Reading a minibinder's interface with a bacterial lyase-domain protein

A methionine lies on a strand of this target, between an arginine and a threonine, in a patch ringed by lysines. The target is a bacterial rhamnogalacturonan lyase domain-containing protein, possibly just one domain of it, and its partner is a 70-residue minibinder. Every structure and binding outcome here is computed, and nothing is measured.

Target sequence: MTRPKFSVNYFKIVMASFTMIMVFSAHTNVLAKTKYKEIEVKGGATIKGIAKWKGDIPTLPPITVFKHMDKCGQEVLNPALVVNPTNKGIKFTAVYLEKVVAGKALQGKKAKIKVNSPEVLHAGRDKDQRPESQLCNFEEHVFGFVNTRNVGLYNMEDLLHNPHAFGSNDATLFNTPLPDRNRMTKKKLKRVKGINRYQCDTHIHMNGWMLGLPHPYFSISDKNGSFDIQDIPPGKYKLIAWHEGYNIKEFASDKRPIYDEPHIIEKEVELVAGQVLDLNFEFPVREVIVKQEKMEREVAGH

Starting binder: RRDPNVRPRDMTMEQFFDLLFDLDVDFSRAERELRRGRRNGNEDAAIRRLRRELGGDDEILQEYLRRVRE

A model of the two together, with the target as the first chain:
Amino acid sequence: MTRPKFSVNYFKIVMASFTMIMVFSAHTNVLAKTKYKEIEVKGGATIKGIAKWKGDIPTLPPITVFKHMDKCGQEVLNPALVVNPTNKGIKFTAVYLEKVVAGKALQGKKAKIKVNSPEVLHAGRDKDQRPESQLCNFEEHVFGFVNTRNVGLYNMEDLLHNPHAFGSNDATLFNTPLPDRNRMTKKKLKRVKGINRYQCDTHIHMNGWMLGLPHPYFSISDKNGSFDIQDIPPGKYKLIAWHEGYNIKEFASDKRPIYDEPHIIEKEVELVAGQVLDLNFEFPVREVIVKQEKMEREVAGH
Amino acid sequence: RRDPNVRPRDMTMEQFFDLLFDLDVDFSRAERELRRGRRNGNEDAAIRRLRRELGGDDEILQEYLRRVRE
């Protein structure tokens, strides 16, 4: 229903124009950009703790290898949920501050996607070895980087690998063949922010996640579930802990596993100068499917 | 600059890739340019560009060429 034409009296025209200006002003304020400012942080705060599993640790089936089995093995341990049985610490949990407008220098946060090297597998293979030390896998299943930088793509194995990364709406960020050992190329990551997935198109068992942020305040939990974010300016922040979904919902037509939704915990924190905030994140955040199916290879006689 | 006590020849391939990445040099792109230059008779121009990208460090350049030609 249209309002009367602007030939109405002067007062009504002014009222209508004022209302439209207020609406547009609110939208322009939302579009303002905030750039991260590097400052000297004196008396910075620390956030540290453990991402911990609550309850019985589920047994994930291994992921079947379908290509290059003579070099990669028959199966790999599923990196989607890696829990230390001693302390129930969860590896590969991304812990980060959502928005930080000023803080420490961005140096030292390079994005590197590397397909494993023989040096990473120095301990050899055994059935109890964690997936992060296997051949034919990404060295870092989950990593964080400052999104103002390039990513280095390294192939350290004498196999074709094809890192393929996806942004929002599954738009390709890069899709890069690395035909053999000793290949390194770099790709510019345009405004990658938040959690984004990547995979090897050659090997359906290979996947990973990357956290891109315009600031350096993040930590990926280690083999004991430990995380540590240092040199934080005093202030109020939203602290986020993210873990991938590890229940297989289905298999794609090429037999690649498709997982359920991530597990996310958010906390509001206020930090004072020199504070050490020690806190834990408990997962899962919802009930999980206890039984999961493994994709079987077709073999002669079976 | 790189650590003068570590020769490029003594680096692992990963250490050498890290050095090139820190210098903003794409190993595979430079290799393609050198191969194309060799086929087209323009390898000297490709080598000069690579030398410039490496900050004029001839020791790094010589090691790069050795590893690419293997």

The binder presents its first helix, a loop and the start of its second helix to the target. Each mutation is made in the binder and judged against the working design, meaning the best one so far.

How does p.Asp26Gln change affinity for the target? Prediction: it probably lowers it sharply. In the binder's loop, Asp26 hydrogen-bonds to the target's Thr185 and to the backbone of Lys186, resting against both. With glutamine, no reliable binding arrangement emerges. A short, charged side chain may be needed to meet the strand at this distance, and glutamine is longer and neutral. Asp26 stays.

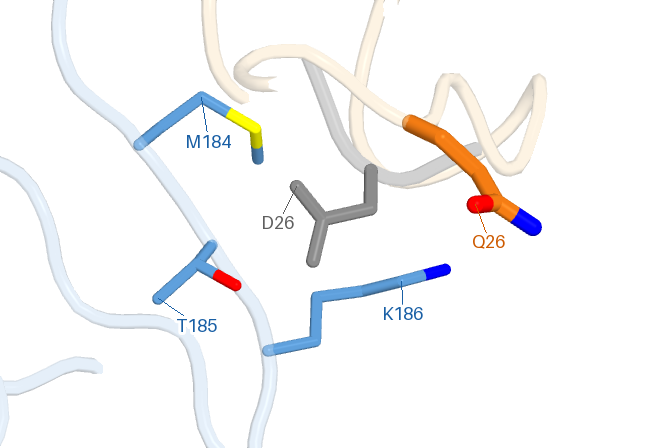
The p.Asp26Gln site with target Met184, Thr185 and Lys186, showing the old side chain in gray, the new one in orange and target residues in blue. The close-ups each come from a single predicted structure, whose polar contacts are dashed; a bond that most other predictions lack is treated as absent in the text.

Should you expect p.Leu20Arg to boost binding? Prediction: no, expect about the same. Leu20, in the first helix, only grazes the target's Met184. Arginine lies against that methionine and hydrogen-bonds to the backbone of target Asn182. Other contacts come and go, with binder Asp24 losing its salt bridge to Lys186 and Asp26 its hydrogen bond to Thr185. Gains and losses may cancel, and the working design keeps leucine.

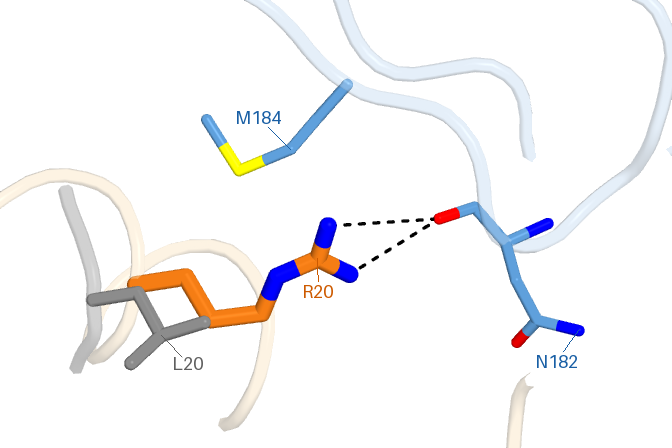
The p.Leu20Arg site with target Asn182 and Met184.

How does the p.Glu31Leu design bind compared with the working design? Prediction: more weakly. Glu31, in the second helix, forms a salt bridge with the target's Arg183, which leucine scarcely reaches. The binder's Arg35 also ends up near Arg183. Trading an attraction for a likely repulsion would account for the decline, so glutamate remains.

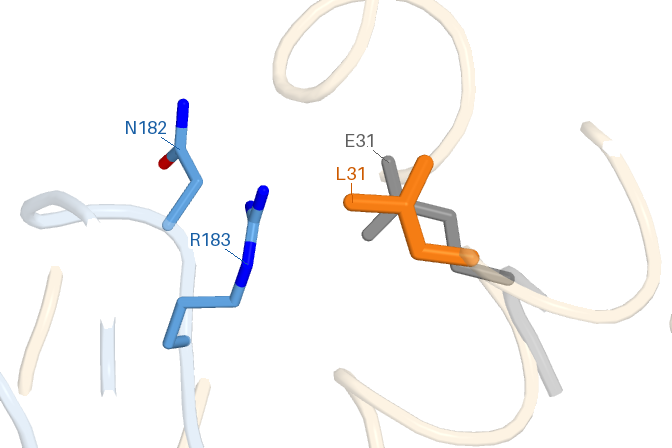
The p.Glu31Leu site with target Asn182 and Arg183.

If you tried p.Val25Gly, what would you anticipate for binding? Prediction: a decline. Valine in this loop position just brushes target Met184, and glycine just brushes Lys186. The neighboring Asp24 and Asp26 lose their salt bridge to Lys186 and hydrogen bond to Thr185, respectively. Those losses also accompany the harmless p.Leu20Arg, so they are not a full explanation. Glycine may leave the loop too flexible, and valine is kept.

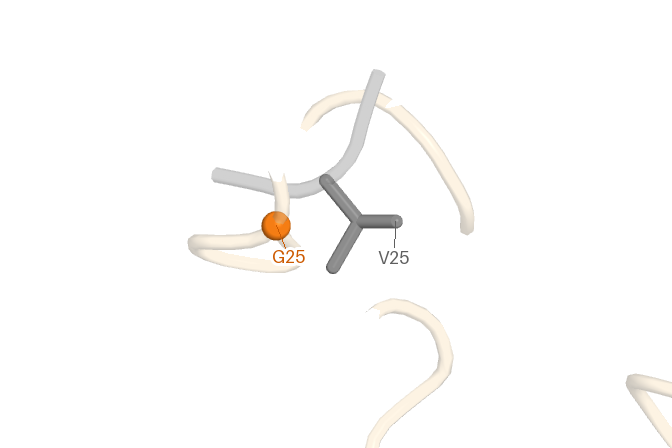
The p.Val25Gly site, with no target residue near enough to be drawn.

Does p.Phe27Glu help, hurt or make no difference? Prediction: it helps greatly. At the start of the second helix, Phe27 leans on target Met184, and their backbones are hydrogen-bonded. Glutamate preserves both interactions, adds further hydrogen bonding to the Met184 backbone, and lies along Arg183, forming a salt bridge with it. Binder Phe21 now also touches Met184, and Glu31 settles against Arg183. The likely lesson is that an acid complements this arginine as an aromatic ring cannot. This becomes the working design.

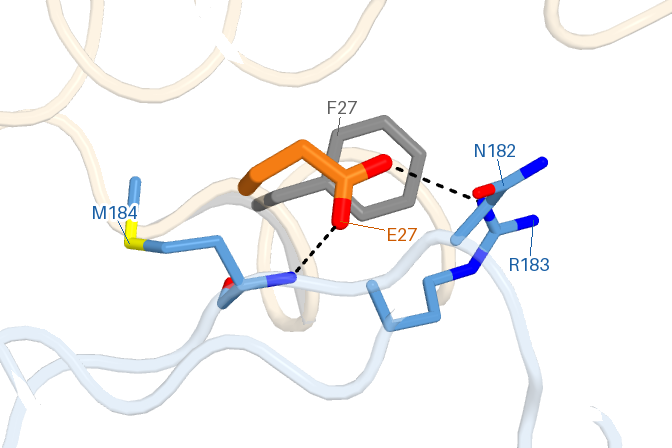
The p.Phe27Glu site with target Asn182, Arg183 and Met184.

Would you agree that p.Glu27Tyr makes a better binder than the new working design? Prediction: disagree, it binds less well. Tyrosine keeps the backbone pairing and side-chain contact with target Met184, much as phenylalanine does, but gives up the salt bridge to Arg183. Binder Glu31 also stops leaning on that arginine. A hydroxyl seems a poor substitute for a negative charge, and Glu27 stays.

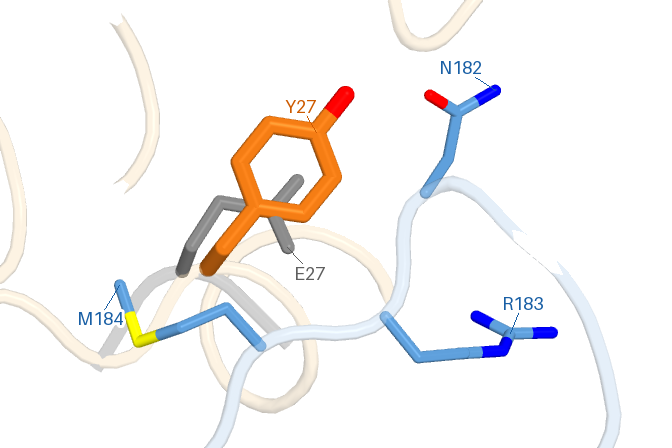
The p.Glu27Tyr site with target Asn182, Arg183 and Met184.

What does p.Phe17Arg do to affinity? Prediction: it probably lowers it a great deal. From the first helix, Phe17 fits among the target's Tyr154, Met156, Asn182, Arg183 and Met184. The arginine design yields no dependable model of the complex. A tyrosine and methionines make a largely greasy seat, and placing a positive charge there, beside Arg183, is probably costly. The mutation is dropped.

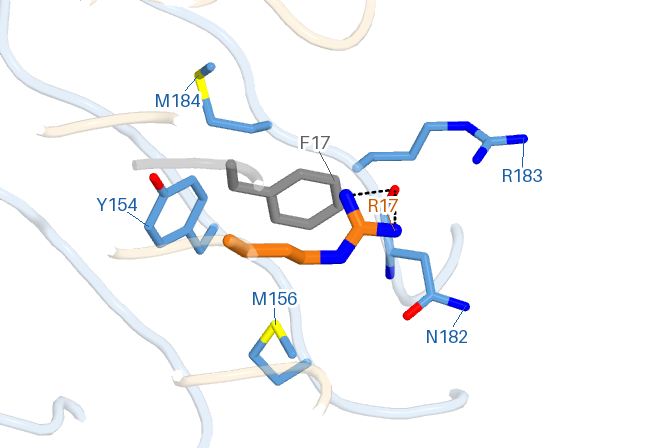
The p.Phe17Arg site with target Tyr154, Met156, Asn182, Arg183 and Met184.

Is p.Asp24Glu likely to boost binding? Prediction: no, expect a steep decline. From the loop, Asp24 hydrogen-bonds to target Asn150 and engages Lys186 through a salt bridge and a backbone hydrogen bond. Glutamate has the same charge, yet its placement on the target is left uncertain. Its extra methylene may push the carboxylate past its partners or unsettle the turn. Aspartate is retained.

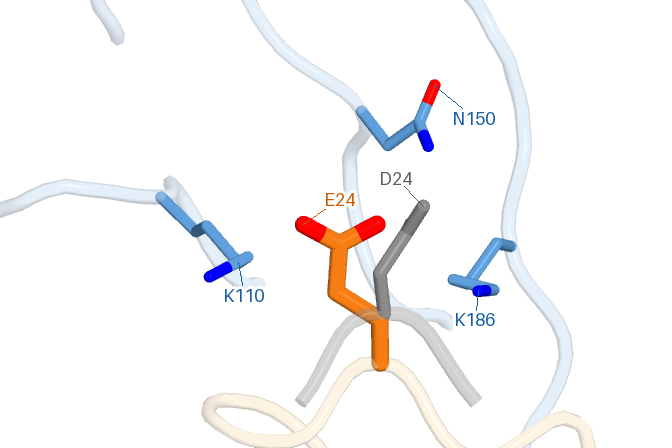
The p.Asp24Glu site with target Lys110, Asn150 and Lys186.

How tightly does the p.Asp18Gln design bind beside the working design? Prediction: far more weakly. Asp18, in the first helix, forms a salt bridge with target Lys112 while touching and hydrogen-bonding to Tyr154. Glutamine gives no convincing bound structure. It can hydrogen-bond but cannot form a salt bridge, and it reaches farther, so either charge or length could be responsible. The working design is unchanged.

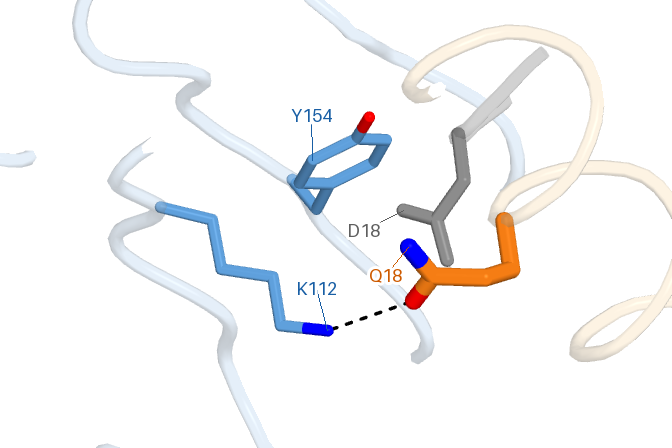
The p.Asp18Gln site with target Lys112 and Tyr154.

What outcome would you anticipate from p.Phe21Met? Prediction: a large decline in binding. Late in the first helix, Phe21 spreads across the target's Lys110, Asn150, Val151, Gly152, Met184 and Lys186. With methionine, the complex cannot be modelled with confidence. A glycine on the target leaves room for a flat ring, and a thin, flexible chain probably covers that space poorly despite being hydrophobic. Phe21 stays.

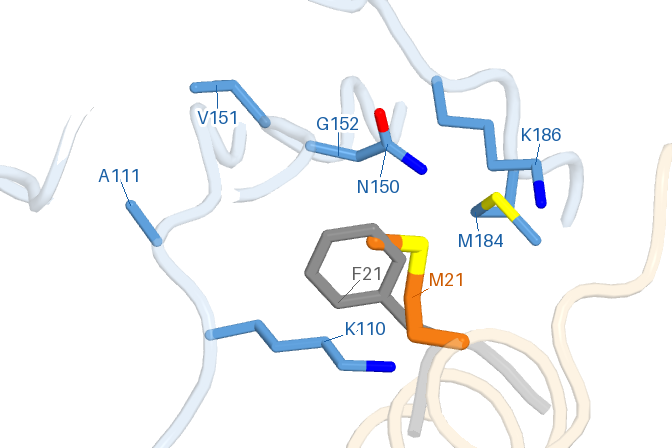
The p.Phe21Met site with target Lys110, Ala111, Asn150, Val151, Gly152, Met184 and Lys186.

How would you rate p.Glu27Arg: helpful, harmful or neutral? Prediction: very harmful. The mutation puts a positive charge where glutamate pairs with target Arg183, and no trustworthy docking results. Repulsion is the natural inference, and it fits the whole series at this position, where the acid fares best, the aromatics less well and the base very badly. Glutamate is carried on.

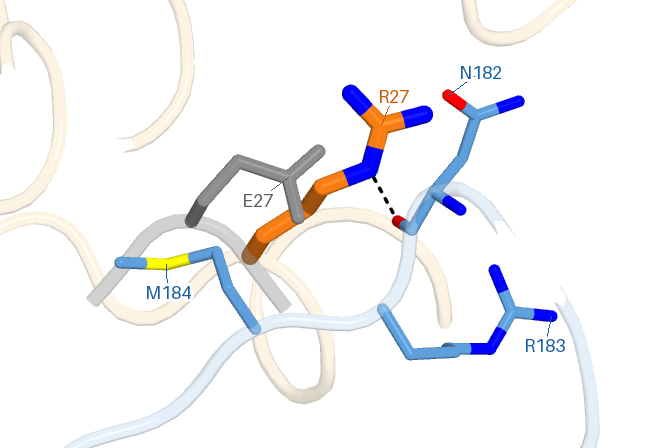
The p.Glu27Arg site with target Asn182, Arg183 and Met184.

Suppose someone claims that p.Thr12Ala improves on the working design: do you agree? Prediction: disagree, it binds far worse. Thr12 makes no consistent contact with the target, yet the alanine design finds no clear way to sit on it. Contacts do not explain this. Threonine just ahead of a helix often caps it, so the mutation may loosen the binder's first helix. Thr12 is kept.

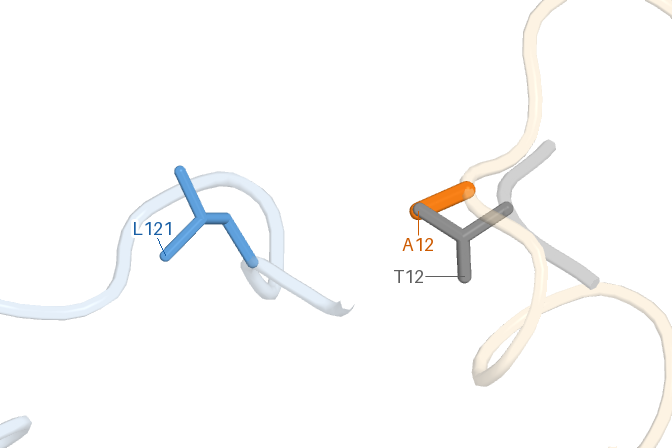
The p.Thr12Ala design laid onto the working design's pose, with target Leu121.

How is affinity affected by p.Asp18Trp? Prediction: it probably falls sharply. Tryptophan lies against target Lys112, Gly152 and Tyr154, but aspartate's salt bridge and hydrogen bonds are gone. The binder shifts, pulling its Phe17 off Met156 and Asn182 and toward Thr185. Taken with the glutamine result, this suggests that the position needs a compact acid and that extra surface does not compensate. Asp18 remains.

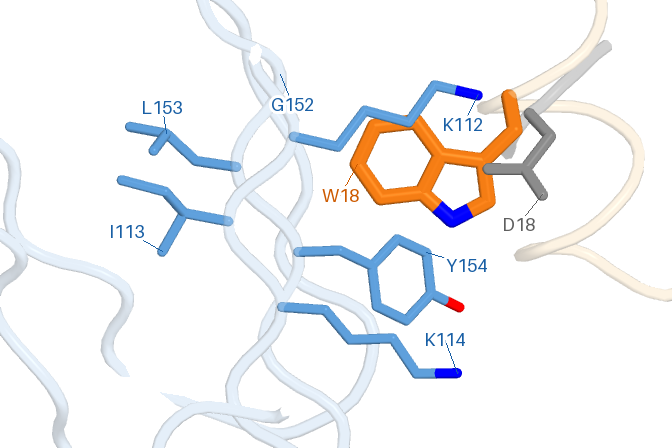
The p.Asp18Trp site with target Lys112, Ile113, Lys114, Gly152, Leu153 and Tyr154.

Should you expect a boost in binding from p.Phe17Leu? Prediction: yes, a boost is likely. Leucine touches the same target residues as phenylalanine: Tyr154, Met156, Asn182, Arg183 and Met184. Binder Glu14 loses its contact with Tyr154, and Asp18 a backbone hydrogen bond to it, so the contacts alone do not explain the gain. Leucine may fit more comfortably while keeping the nonpolar character that arginine lacks. The mutation joins p.Phe27Glu in the working design.

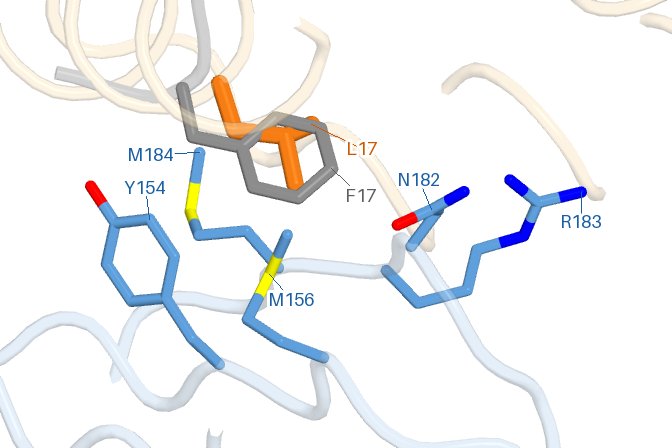
The p.Phe17Leu site with target Tyr154, Met156, Asn182, Arg183 and Met184.

How does the p.Val25Glu design compare with this working design? Prediction: it binds much more weakly. Val25 has only glancing contact with target Met184 and Lys186, but glutamate leaves the binder without a well-defined position. It also crowds another acid between the binder's Asp24 and Asp26. Since glycine is unfavorable too, valine may serve mainly to shape the loop. The mutation is set aside.

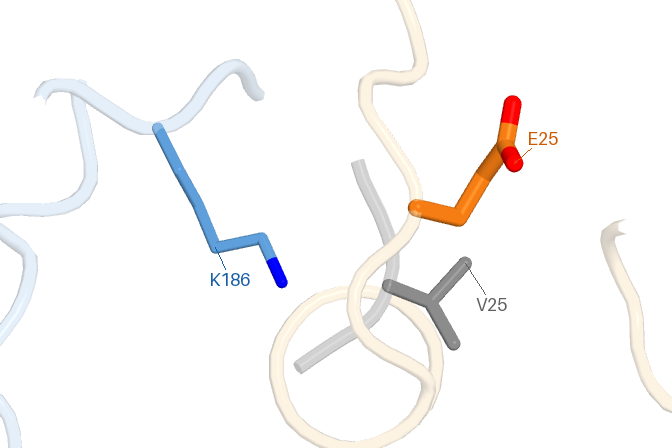
The p.Val25Glu site with target Lys186.

The best design overall carries p.Phe17Leu and p.Phe27Glu. It is predicted to bind far better than the starting binder, with a confidently modelled interface.

Final binder: RRDPNVRPRDMTMEQFLDLLFDLDVDESRAERELRRGRRNGNEDAAIRRLRRELGGDDEILQEYLRRVRE

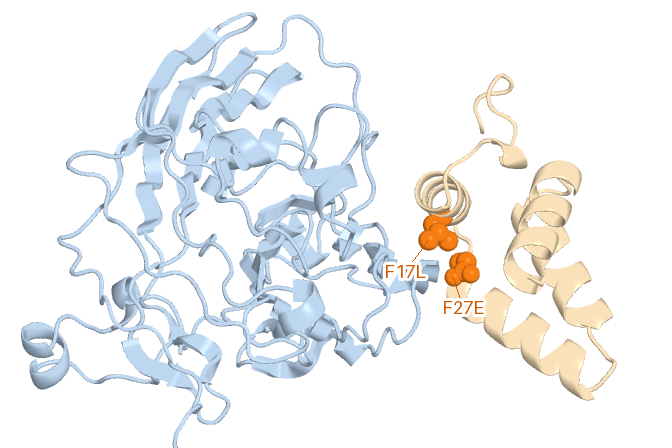
The final complex, with the target in pale blue, the binder in pale orange and the side chains that differ from the start as orange spheres.

The predictions favor a nonpolar center surrounded by well-placed acids. At binder position 17, leucine is preferred against the target's Tyr154, Met156 and Met184, while position 21 favors phenylalanine over Val151 and Gly152. Glutamates at 27 and 31 suit target Arg183, beside the backbone bonds that binder residues 27 and 28 make with Met184. Short aspartates are favored at 18, for the target's Lys112, Lys114 and Tyr154, at 24, for Asn150 and Lys186, and at 26, for Thr185 and the Lys186 backbone.

The predictions argue against arginine at 17 or 27, methionine at 21, and lengthening or neutralizing those aspartates. They also favor keeping the binder's Thr12 and Val25, which have little or no contact with the target but may hold the binding surface in shape. Position 20 is more forgiving, accepting leucine or arginine about equally.